Minibinder mutations against a blue copper domain protein

The binder covers a surface made mostly of loops, where leucines and prolines lie beside tyrosines, a histidine and a few polar and charged side chains. The target is a blue (type 1) copper domain-containing protein from a Gemmatimonadales bacterium, and the sequence may be one domain of it.

Target sequence: MHLFVRTMGVAVALLGGATAMAEAQASHEVRLEADPKSGEYAFSPSTVIARPGDVLVFKLVNGAPHSVVFEARGLSPAARQALNASMPRRSADLSSPLLTENGAEYRITVPALPSGAYGFFCLPHRAYDMRGELQVR

Starting minibinder, 87 residues: QKKMPVHLILDEKKAKKVIELFKKLKKENPNIVISVQKAEKGTAIRIYDKKSDDLDLILGKNKDGTYSLVGAAPRPIEELLRKIKEQ

Predicted structure:
């Protein structure tokens, strides 16, 4: 009877580490903003390093309106389809809805994509060179 | 032809004048498209030239009832838009 109590404690400790690894996914905030001093518009940060399953949270800070549009050039048909599927309430191909209010958020779960760089821009502020890059690992 | 960046805040009266300019531009050039853009609340109006990136403007309503006109326009069109803003 007394030997069974000691044996149970050791087996439980070894399984905890694997469960914790299965819960690792990250959330990445990308601010959509204007600098009133320079008159420039930006994604901040302009480069986001993420893994499939991570969440990108685009948050409108100021300088509305904004949107997030992925560059179609250089995308395989599969990557284009996966990005479109990850983008709720699209206004057009690879295009978020227009975000118009301070504090508005737009969320993308990074789909299964080949490792590499995926450019995006703000459609209203494209002439202001408002762009960023998703780097998938 | 040189495109100019545009970001104007307009009252409703001026936004209506911009919409009338959009309609005129479309009548005069078959390559110009006016489309409805989905916004997080409601819709916006986009005007663009299918043959060039010199014209691509979005007119959207702000929460405070003003309108934002944002994008790019050729210089002659940008000058007309600025005159509307300044009235």
């Amino acid at each position: 009877m007394h030997l069974f109590v000691r044996t149970m404690g050791v087996a439980v400790a070894l399984l905890g580490g694997a469960t914790a690894m299965a819960e690792a996914q990250a959330s990445h905030e990308v601010r959509l903003e204007a600098d009133p001093k320079s008159g420039e518009y930006a994604f901040s940060p302009s480069t986001v390093i993420a893994r499939p399953g991570d969440v990108l949270v685009f948050k409108l800070v100021n300088g509305a309106p904004h949107s997030v549009v992925f560059e179609a050039r250089g995308l395989s048909p599969a990557a284009r389809q996966a990005l479109n599927a990850s983008m709720p309430r699209r206004s057009a191909d690879l295009s978020s809805p227009l975000l118009t209010e301070n504090g508005a958020e737009y969320r993308i779960t990074v789909p299964a994509l080949p490792s590499g760089a995926y450019g995006f821009f703000c459609l209203p502020h494209r002439a202001y060179d408002m762009r960023g890059e998703l780097q998938v690992r | 032809q040189k495109k100019m960046p545009v970001h104007l805040i307009l009252d409703e009266k001026k936004a209506k004048k911009v919409i009338e300019l959009f309609k005129k531009l479309k009548k005069e050039n078959p390559n110009i498209v006016i489309s409805v853009q989905k916004a997080e609340k409601g819709t916006a109006i986009r005007i663009y030239d299918k043959k060039s990136d010199d014209l691509d403007l979005i007119l959207g309503k702000n929460k405070d009832g003003t309108y934002s006109l944002v994008g790019a326009a050729p210089r002659p069109i940008e000058e007309l838009l600025r005159k509307i803003k300044e009235q």

All structures and outcomes here are predicted by a model, and none comes from an experiment. Each mutant is built on and compared with the parent sequence, meaning the best design so far. Mutated residues always belong to the binder, and the partners they touch to the target.

The first mutant is Ala39Leu/Ile58Thr. Ala39, in a loop, grazes target Pro97, Leu98 and Thr100, while Ile58 on strand 4 rests against Leu98, Leu123 and Pro124. The mutant ranks far worse. It cannot be placed reliably on the target, so crowding at 39 and lost hydrophobic contact at 58 are only possible explanations.

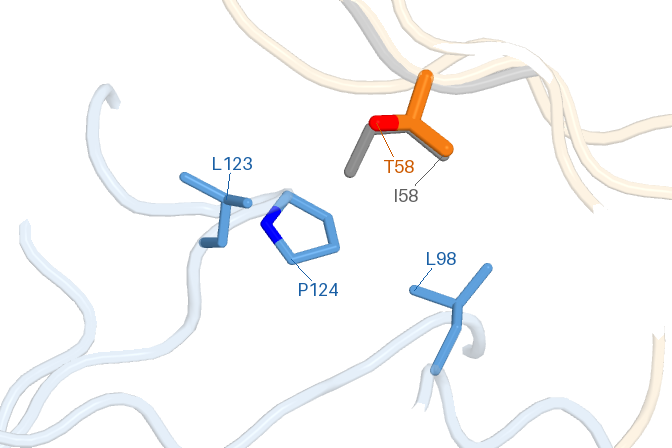
Ile58Thr laid onto the parent's pose near target Leu98, Leu123 and Pro124, with the old side chain gray, the new one orange and target residues blue. Each close-up shows one of several predicted models, with close polar atoms joined by dashes; the text counts only contacts that most of the models share.

Pro5Ala/Ala39Val changes the same alanine along with a strand 1 proline that lies against target Tyr128. This pair ranks far worse. Ala5 touches Ala127 and Tyr128, and Val39 meets Leu98, so the contacts do not explain the drop.

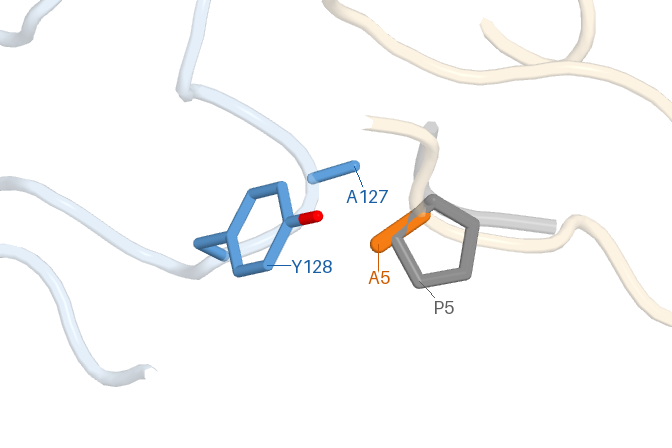
Pro5Ala beside target Ala127 and Tyr128.

In Lys41Glu/Ser68Ile, the original loop lysine forms a salt bridge with target Glu101, and the strand 5 serine contacts Pro65. The result ranks far worse and has no dependable pose. A glutamate facing Glu101 would be expected to repel it, though the larger residue at 68 may also contribute.

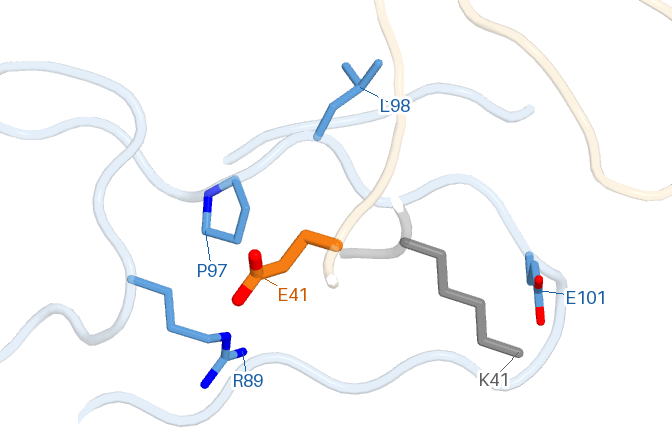
Lys41Glu laid onto the parent's pose, with target Arg89, Pro97, Leu98 and Glu101.

Lys61Asn/Gly71Leu replaces a strand 4 lysine that brushes target Thr100 and a loop glycine whose backbone hydrogen-bonds to that of Pro124. It ranks far worse, and its placement is uncertain. Glycine allows backbone shapes that leucine disfavors, and the bond to Pro124 may depend on one of them.

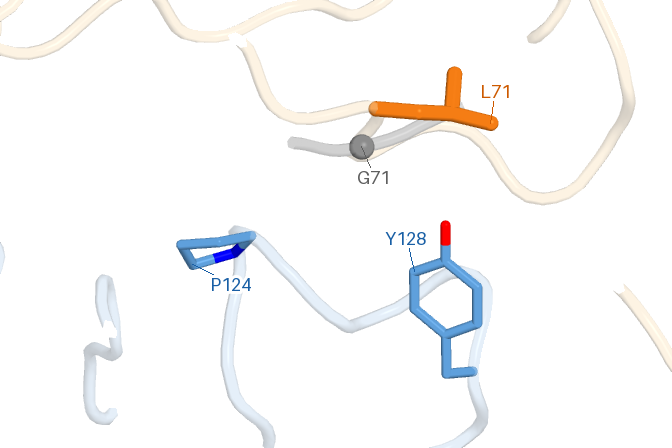
Gly71Leu near target Pro124 and Tyr128.

Gln37Glu/Gly60Leu alters a strand 2 glutamine in marginal contact with target Ser91 and a strand 4 glycine with no lasting partner. This mutant ranks better and becomes the parent sequence. Leu60 reaches Pro65 and Thr100, whereas Glu37 makes no consistent contact. Added nonpolar coverage by the leucine is the likely reason, but neither mutation is tested alone.

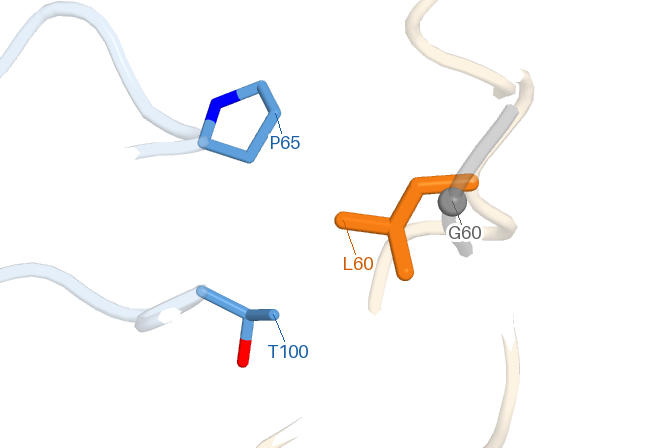
Gly60Leu with target Pro65 and Thr100.

Pro5Glu/Ser68Asp puts acids where proline lies against target Ala127 and Tyr128 and where serine skims Ala64 and Pro65. The combination ranks far worse. Glu5 keeps only Tyr128, and Asp68 hardly reaches Pro65. Binder His7 loses its hydrogen bonds to target Ala64 and His125 and its packing against Tyr41. Charge beside this largely nonpolar patch may unsettle His7, outweighing gains such as a salt bridge from binder Lys63 to target Glu101.

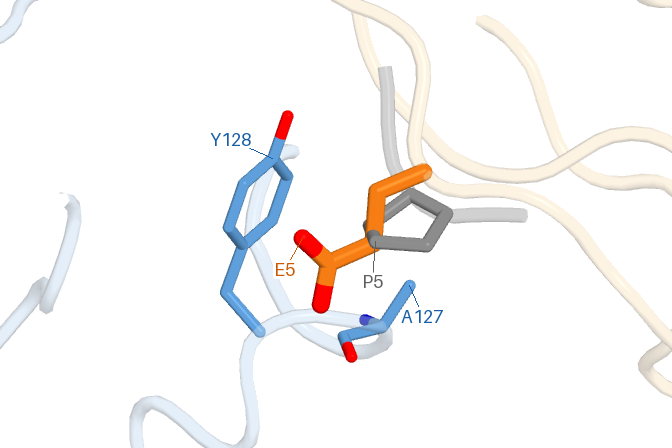
Pro5Glu next to target Ala127 and Tyr128.

Val6Leu/Ala39His/Ser68Phe enlarges three residues that make only light contact: Val6 on strand 1 with target Tyr128, Ala39 with Pro97, Leu98 and Thr100, and Ser68 with Ala64 and Pro65. The triple mutant ranks far worse. Yet the Leu6 backbone bonds to Tyr128, His39 meets Leu98, and Phe68 covers Ala64 and Pro65. These added contacts leave the result unexplained.

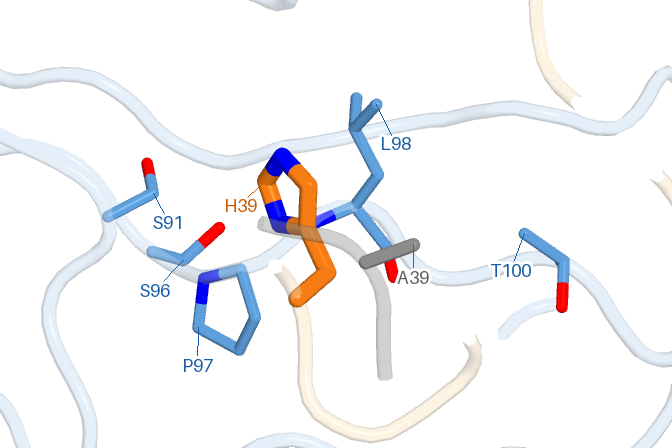
Ala39His among target Ser91, Pro97, Leu98 and Thr100.

Glu40Gln/Ser52Asn involves two loop residues. Glu40 pairs its backbone with that of target Leu98 and leans on Leu99, while Ser52 has no regular partner. The mutant ranks better, and both mutations are carried forward. Gln40 keeps the old contacts, adds Pro97 and hydrogen-bonds to the Glu105 backbone, and Asn52 stays out of contact. An amide can donate a hydrogen bond where a carboxylate cannot, which plausibly explains the gain.

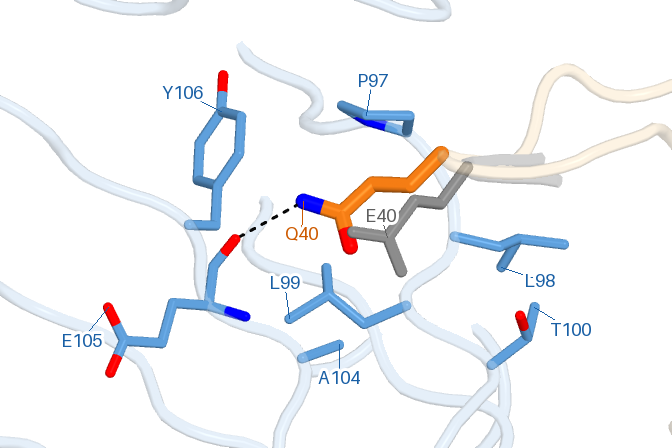
Glu40Gln with target Pro97, Leu98, Leu99 and Glu105.

Lys38Asp/Ser68Thr changes the serine near target Ala64 and Pro65 together with a strand 2 lysine. That lysine lies along Ser91 and Pro97, bonds to the Arg90 backbone and pairs its own backbone with Leu98. This one ranks worse. Thr68 settles against Pro65, but Asp38 retains only the backbone pairing, probably because it is too short to span the same surface.

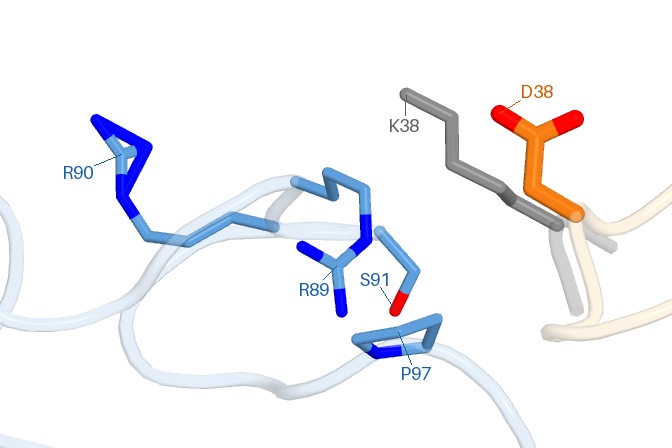
Lys38Asp beside target Arg89, Arg90, Ser91 and Pro97.

Next comes His7Arg/Arg46Pro. His7 on strand 1 hydrogen-bonds to target Tyr41 and His125, nestles against Tyr41 and Tyr128, and bonds to Tyr128 through its backbone. Arg46 on strand 3 just reaches Leu123. The mutant ranks far worse, with no trustworthy pose. Arginine may not fit the histidine's site, and proline may disrupt the strand.

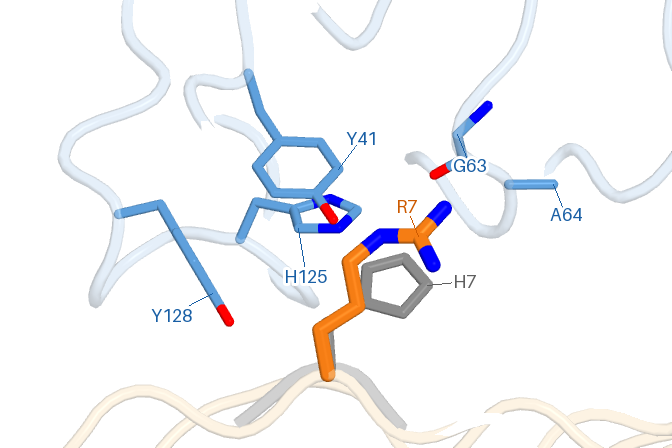
His7Arg laid onto the parent's pose among target Tyr41, Ala64, His125 and Tyr128.

Lys41His/Leu60Tyr introduces rings in place of a lysine now grazing target Glu101 and the leucine on Pro65 and Thr100. Against the parent sequence it ranks far worse. His41 bonds to Glu101 and Tyr60 adds Leu98, but binder His7 loses target Tyr41, and binder Pro5 loses Ala127. The local gains may come at the price of displacing strand 1.

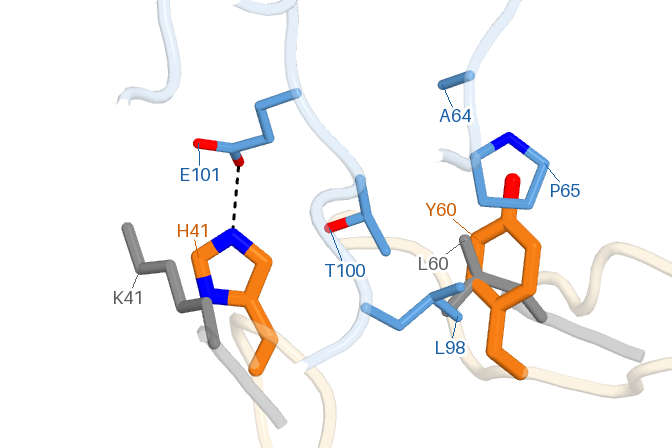
Lys41His/Leu60Tyr with target Pro65, Leu98, Thr100 and Glu101.

Val6Ile/Lys38Met/Ser68Thr revisits the valine near target Tyr128, the lysine contacting Arg90, Ser91, Pro97 and Leu98, and the serine near Ala64 and Pro65. It ranks better and takes over as the parent sequence. The Ile6 backbone bonds to Tyr128, Met38 keeps Ser91 and the Leu98 pairing, and Thr68 sits against Pro65. Binder Glu37 now engages Ser91 and Leu98, and binder Lys63 forms a salt bridge with Glu101. Because Lys38Asp/Ser68Thr shares the threonine and the same parent, the difference between them lies at 6 or 38. Methionine's long, uncharged chain may suit this surface.

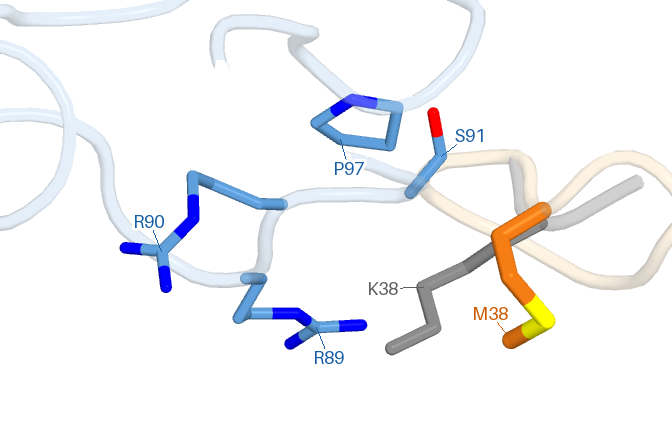
Lys38Met beside target Arg89, Arg90, Ser91 and Pro97.

In Gln40Arg/Lys41Arg/Arg46Leu, the glutamine starts in contact with target Pro97, Leu98, Leu99 and Glu105, the lysine in a salt bridge with Glu101, and the arginine against Leu123. The three together rank far worse. Arg41 preserves the bridge and bonds to Thr100, but Arg40 and Leu46 have no stable partners, and binder Glu37 and Met38 lose Ser91. Strand 2 and the start of its loop appear to loosen from the target.

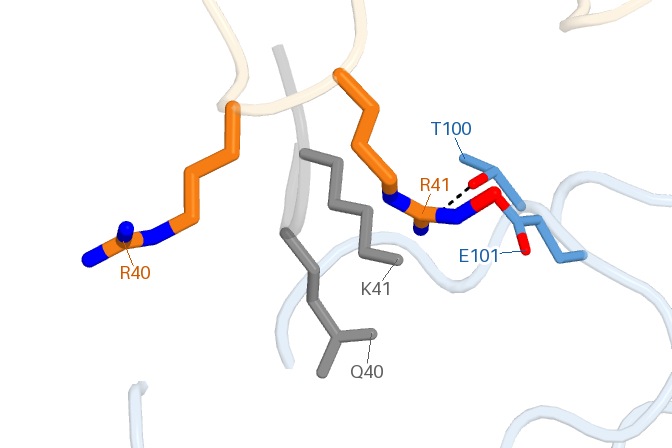
Gln40Arg/Lys41Arg near target Thr100 and Glu101, with the parent binder laid onto the new pose.

Gln40Arg/Asp56Ile combines the same glutamine replacement with a change to a strand 4 aspartate at the edge of target Leu123. The mutant ranks worse. Ile56 makes fuller contact with Leu123, but Arg40 again holds none of the glutamine's partners. The repeated loss suggests that arginine fits poorly here, although it is never the sole mutation.

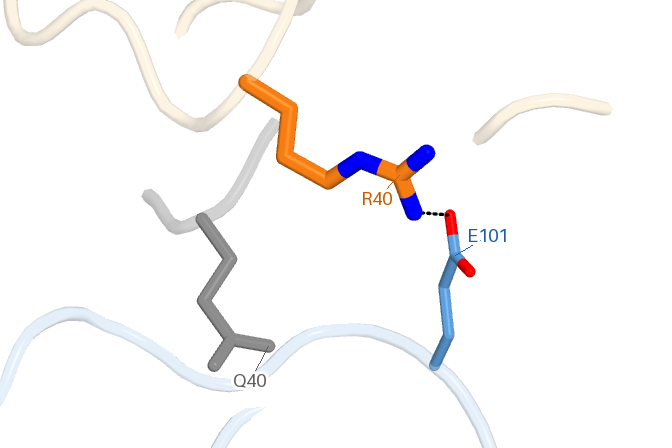
Gln40Arg near target Glu101, with the parent binder laid onto the new pose.

His7Asp/Met38Pro/Lys41Asn replaces the histidine bonded to target Tyr41, Ala64, His125 and Tyr128, the methionine on Ser91 and Leu98, and the lysine paired with Glu101. This design ranks far worse. Asp7 keeps only the bonds to Tyr41 and Tyr128, and Asn41 forms no salt bridge. Pro38 loses the backbone bond to Leu98, as might be expected of a residue with no amide hydrogen. Any of these losses could matter.

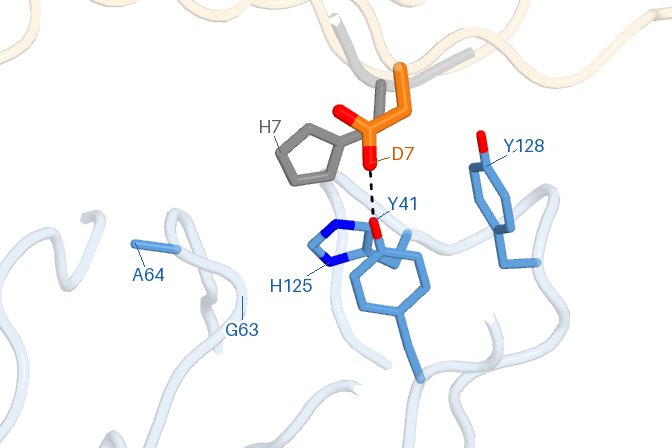
His7Asp among target Tyr41, Ala64, His125 and Tyr128.

Met38His/Ala39His changes neighbors that both contact target Leu98, with the methionine also touching Ser91. The double mutant ranks worse. His39 still meets Leu98, but His38 disengages, binder Glu37 loses Ser91 and Leu98, and binder Gln40 loses Pro97. Adjacent rings may be too bulky for this stretch to lie close to the target.

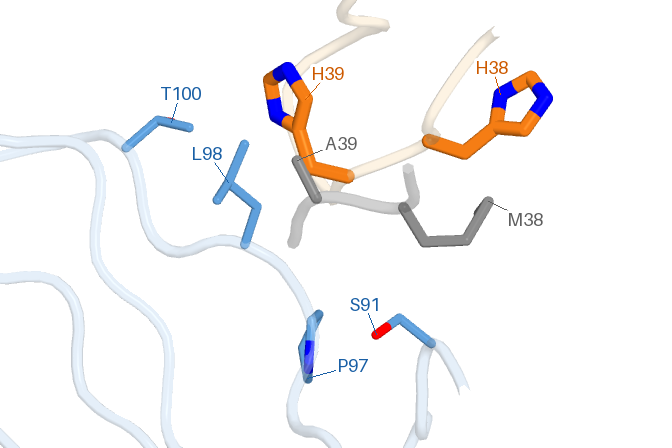
Met38His/Ala39His with target Ser91, Pro97, Leu98 and Thr100.

Glu37Asp/Ala39Thr shortens the glutamate that bonds to target Ser91 and touches Leu98, and adds a branch to the alanine resting on Leu98. It ranks worse than the parent sequence. Thr39 keeps Leu98, while Asp37 loses both partners. The shorter acid probably lacks the reach, though threonine could also shift the loop.

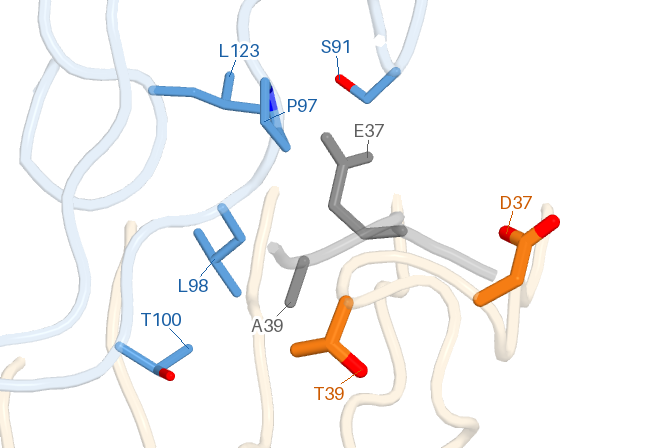
Glu37Asp/Ala39Thr near target Ser91, Pro97, Leu98 and Thr100.

Ile58Trp/Leu60Asn acts on strand 4, where isoleucine contacts target Leu98, Leu123 and Pro124, and leucine contacts Pro65 and Thr100. The pair ranks worse. Trp58 keeps the same partners, but Asn60 loses Pro65, and binder His7 and Glu37 also shed contacts. A polar amide likely covers proline less well than leucine does, and the large indole may nudge the binder aside.

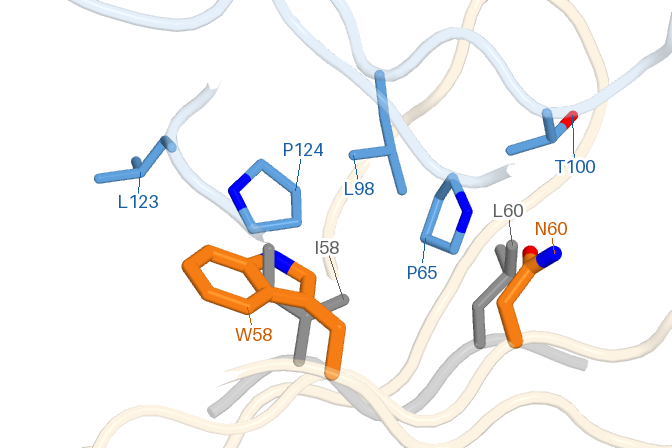
Ile58Trp/Leu60Asn with target Pro65, Leu98, Thr100, Leu123 and Pro124.

Pro5Phe/Thr68Ile/Val70Thr changes the proline on target Ala127 and Tyr128, the threonine on Pro65, and a strand 5 valine set against Pro65, Pro124 and His125. The mutant ranks far worse. Phe5 keeps the proline's partners, while Ile68 only skims Ala64 and Pro65. Thr70 loses Pro124 and hydrogen-bonds to His125, as binder His7 loses its bonds to His125 and Ala64. The new hydroxyl may compete for His125, but its effect cannot be separated from the other mutations.

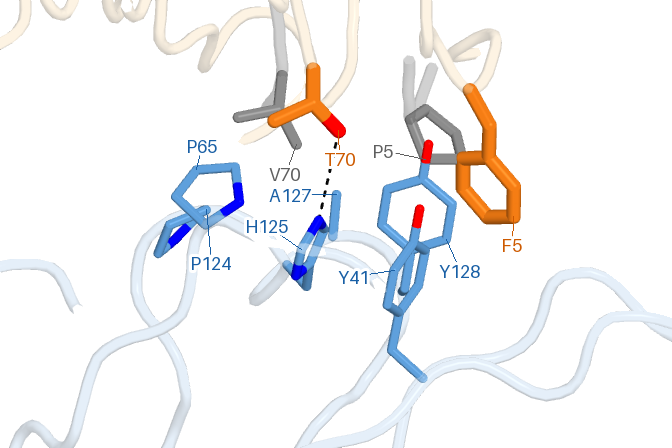
Pro5Phe/Val70Thr with target Tyr41, Pro65, Pro124, His125, Ala127 and Tyr128.

The best design overall is the one produced by Val6Ile/Lys38Met/Ser68Thr. Relative to the start it carries Val6Ile/Gln37Glu/Lys38Met/Glu40Gln/Ser52Asn/Gly60Leu/Ser68Thr. It ranks far better than the starting design, and its interface is predicted with confidence.

Final sequence: QKKMPIHLILDEKKAKKVIELFKKLKKENPNIVISVEMAQKGTAIRIYDKKNDDLDLILLKNKDGTYTLVGAAPRPIEELLRKIKEQ

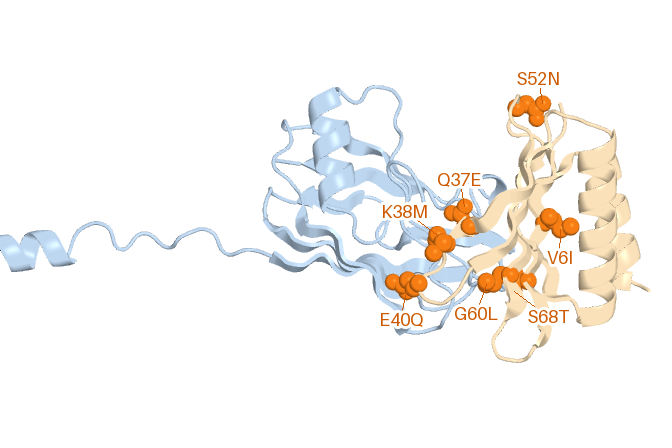
The final complex, with the target pale blue, the binder pale orange and side chains that differ from the start shown as orange spheres.

For this target, the predictions favor a binder that covers the exposed prolines and leucines with medium-sized aliphatic side chains. Binder Ile58, Leu60 and Val70 do this over target Pro65, Leu98, Leu123 and Pro124, with the small Thr68 alongside. They also favor histidine at binder position 7, bonded to target Tyr41, Ala64 and His125, with binder Pro5 and the Ile6 backbone meeting target Tyr128.

Along target Leu98, the preferred binder keeps backbone hydrogen bonds from positions 38 and 40. It has a glutamate at 37 long enough to reach target Ser91, a flexible methionine at 38, a small alanine at 39 and a hydrogen-bond-donating glutamine at 40. Binder Lys41 and Lys63 supply positive charge opposite target Glu101.

What to avoid is less certain, because every mutant combines mutations. The predictions disfavor designs with larger residues at 39, arginine at 40, acids at 5, 7, 38, 41 or 68, bulky hydrophobic residues at 68, small polar replacements at 58, 60 or 70, leucine at 71, or new prolines in strands. Extra local contacts often accompany a worse ranking, so each gain should be weighed against what happens to binder His7 and residues 37 to 40.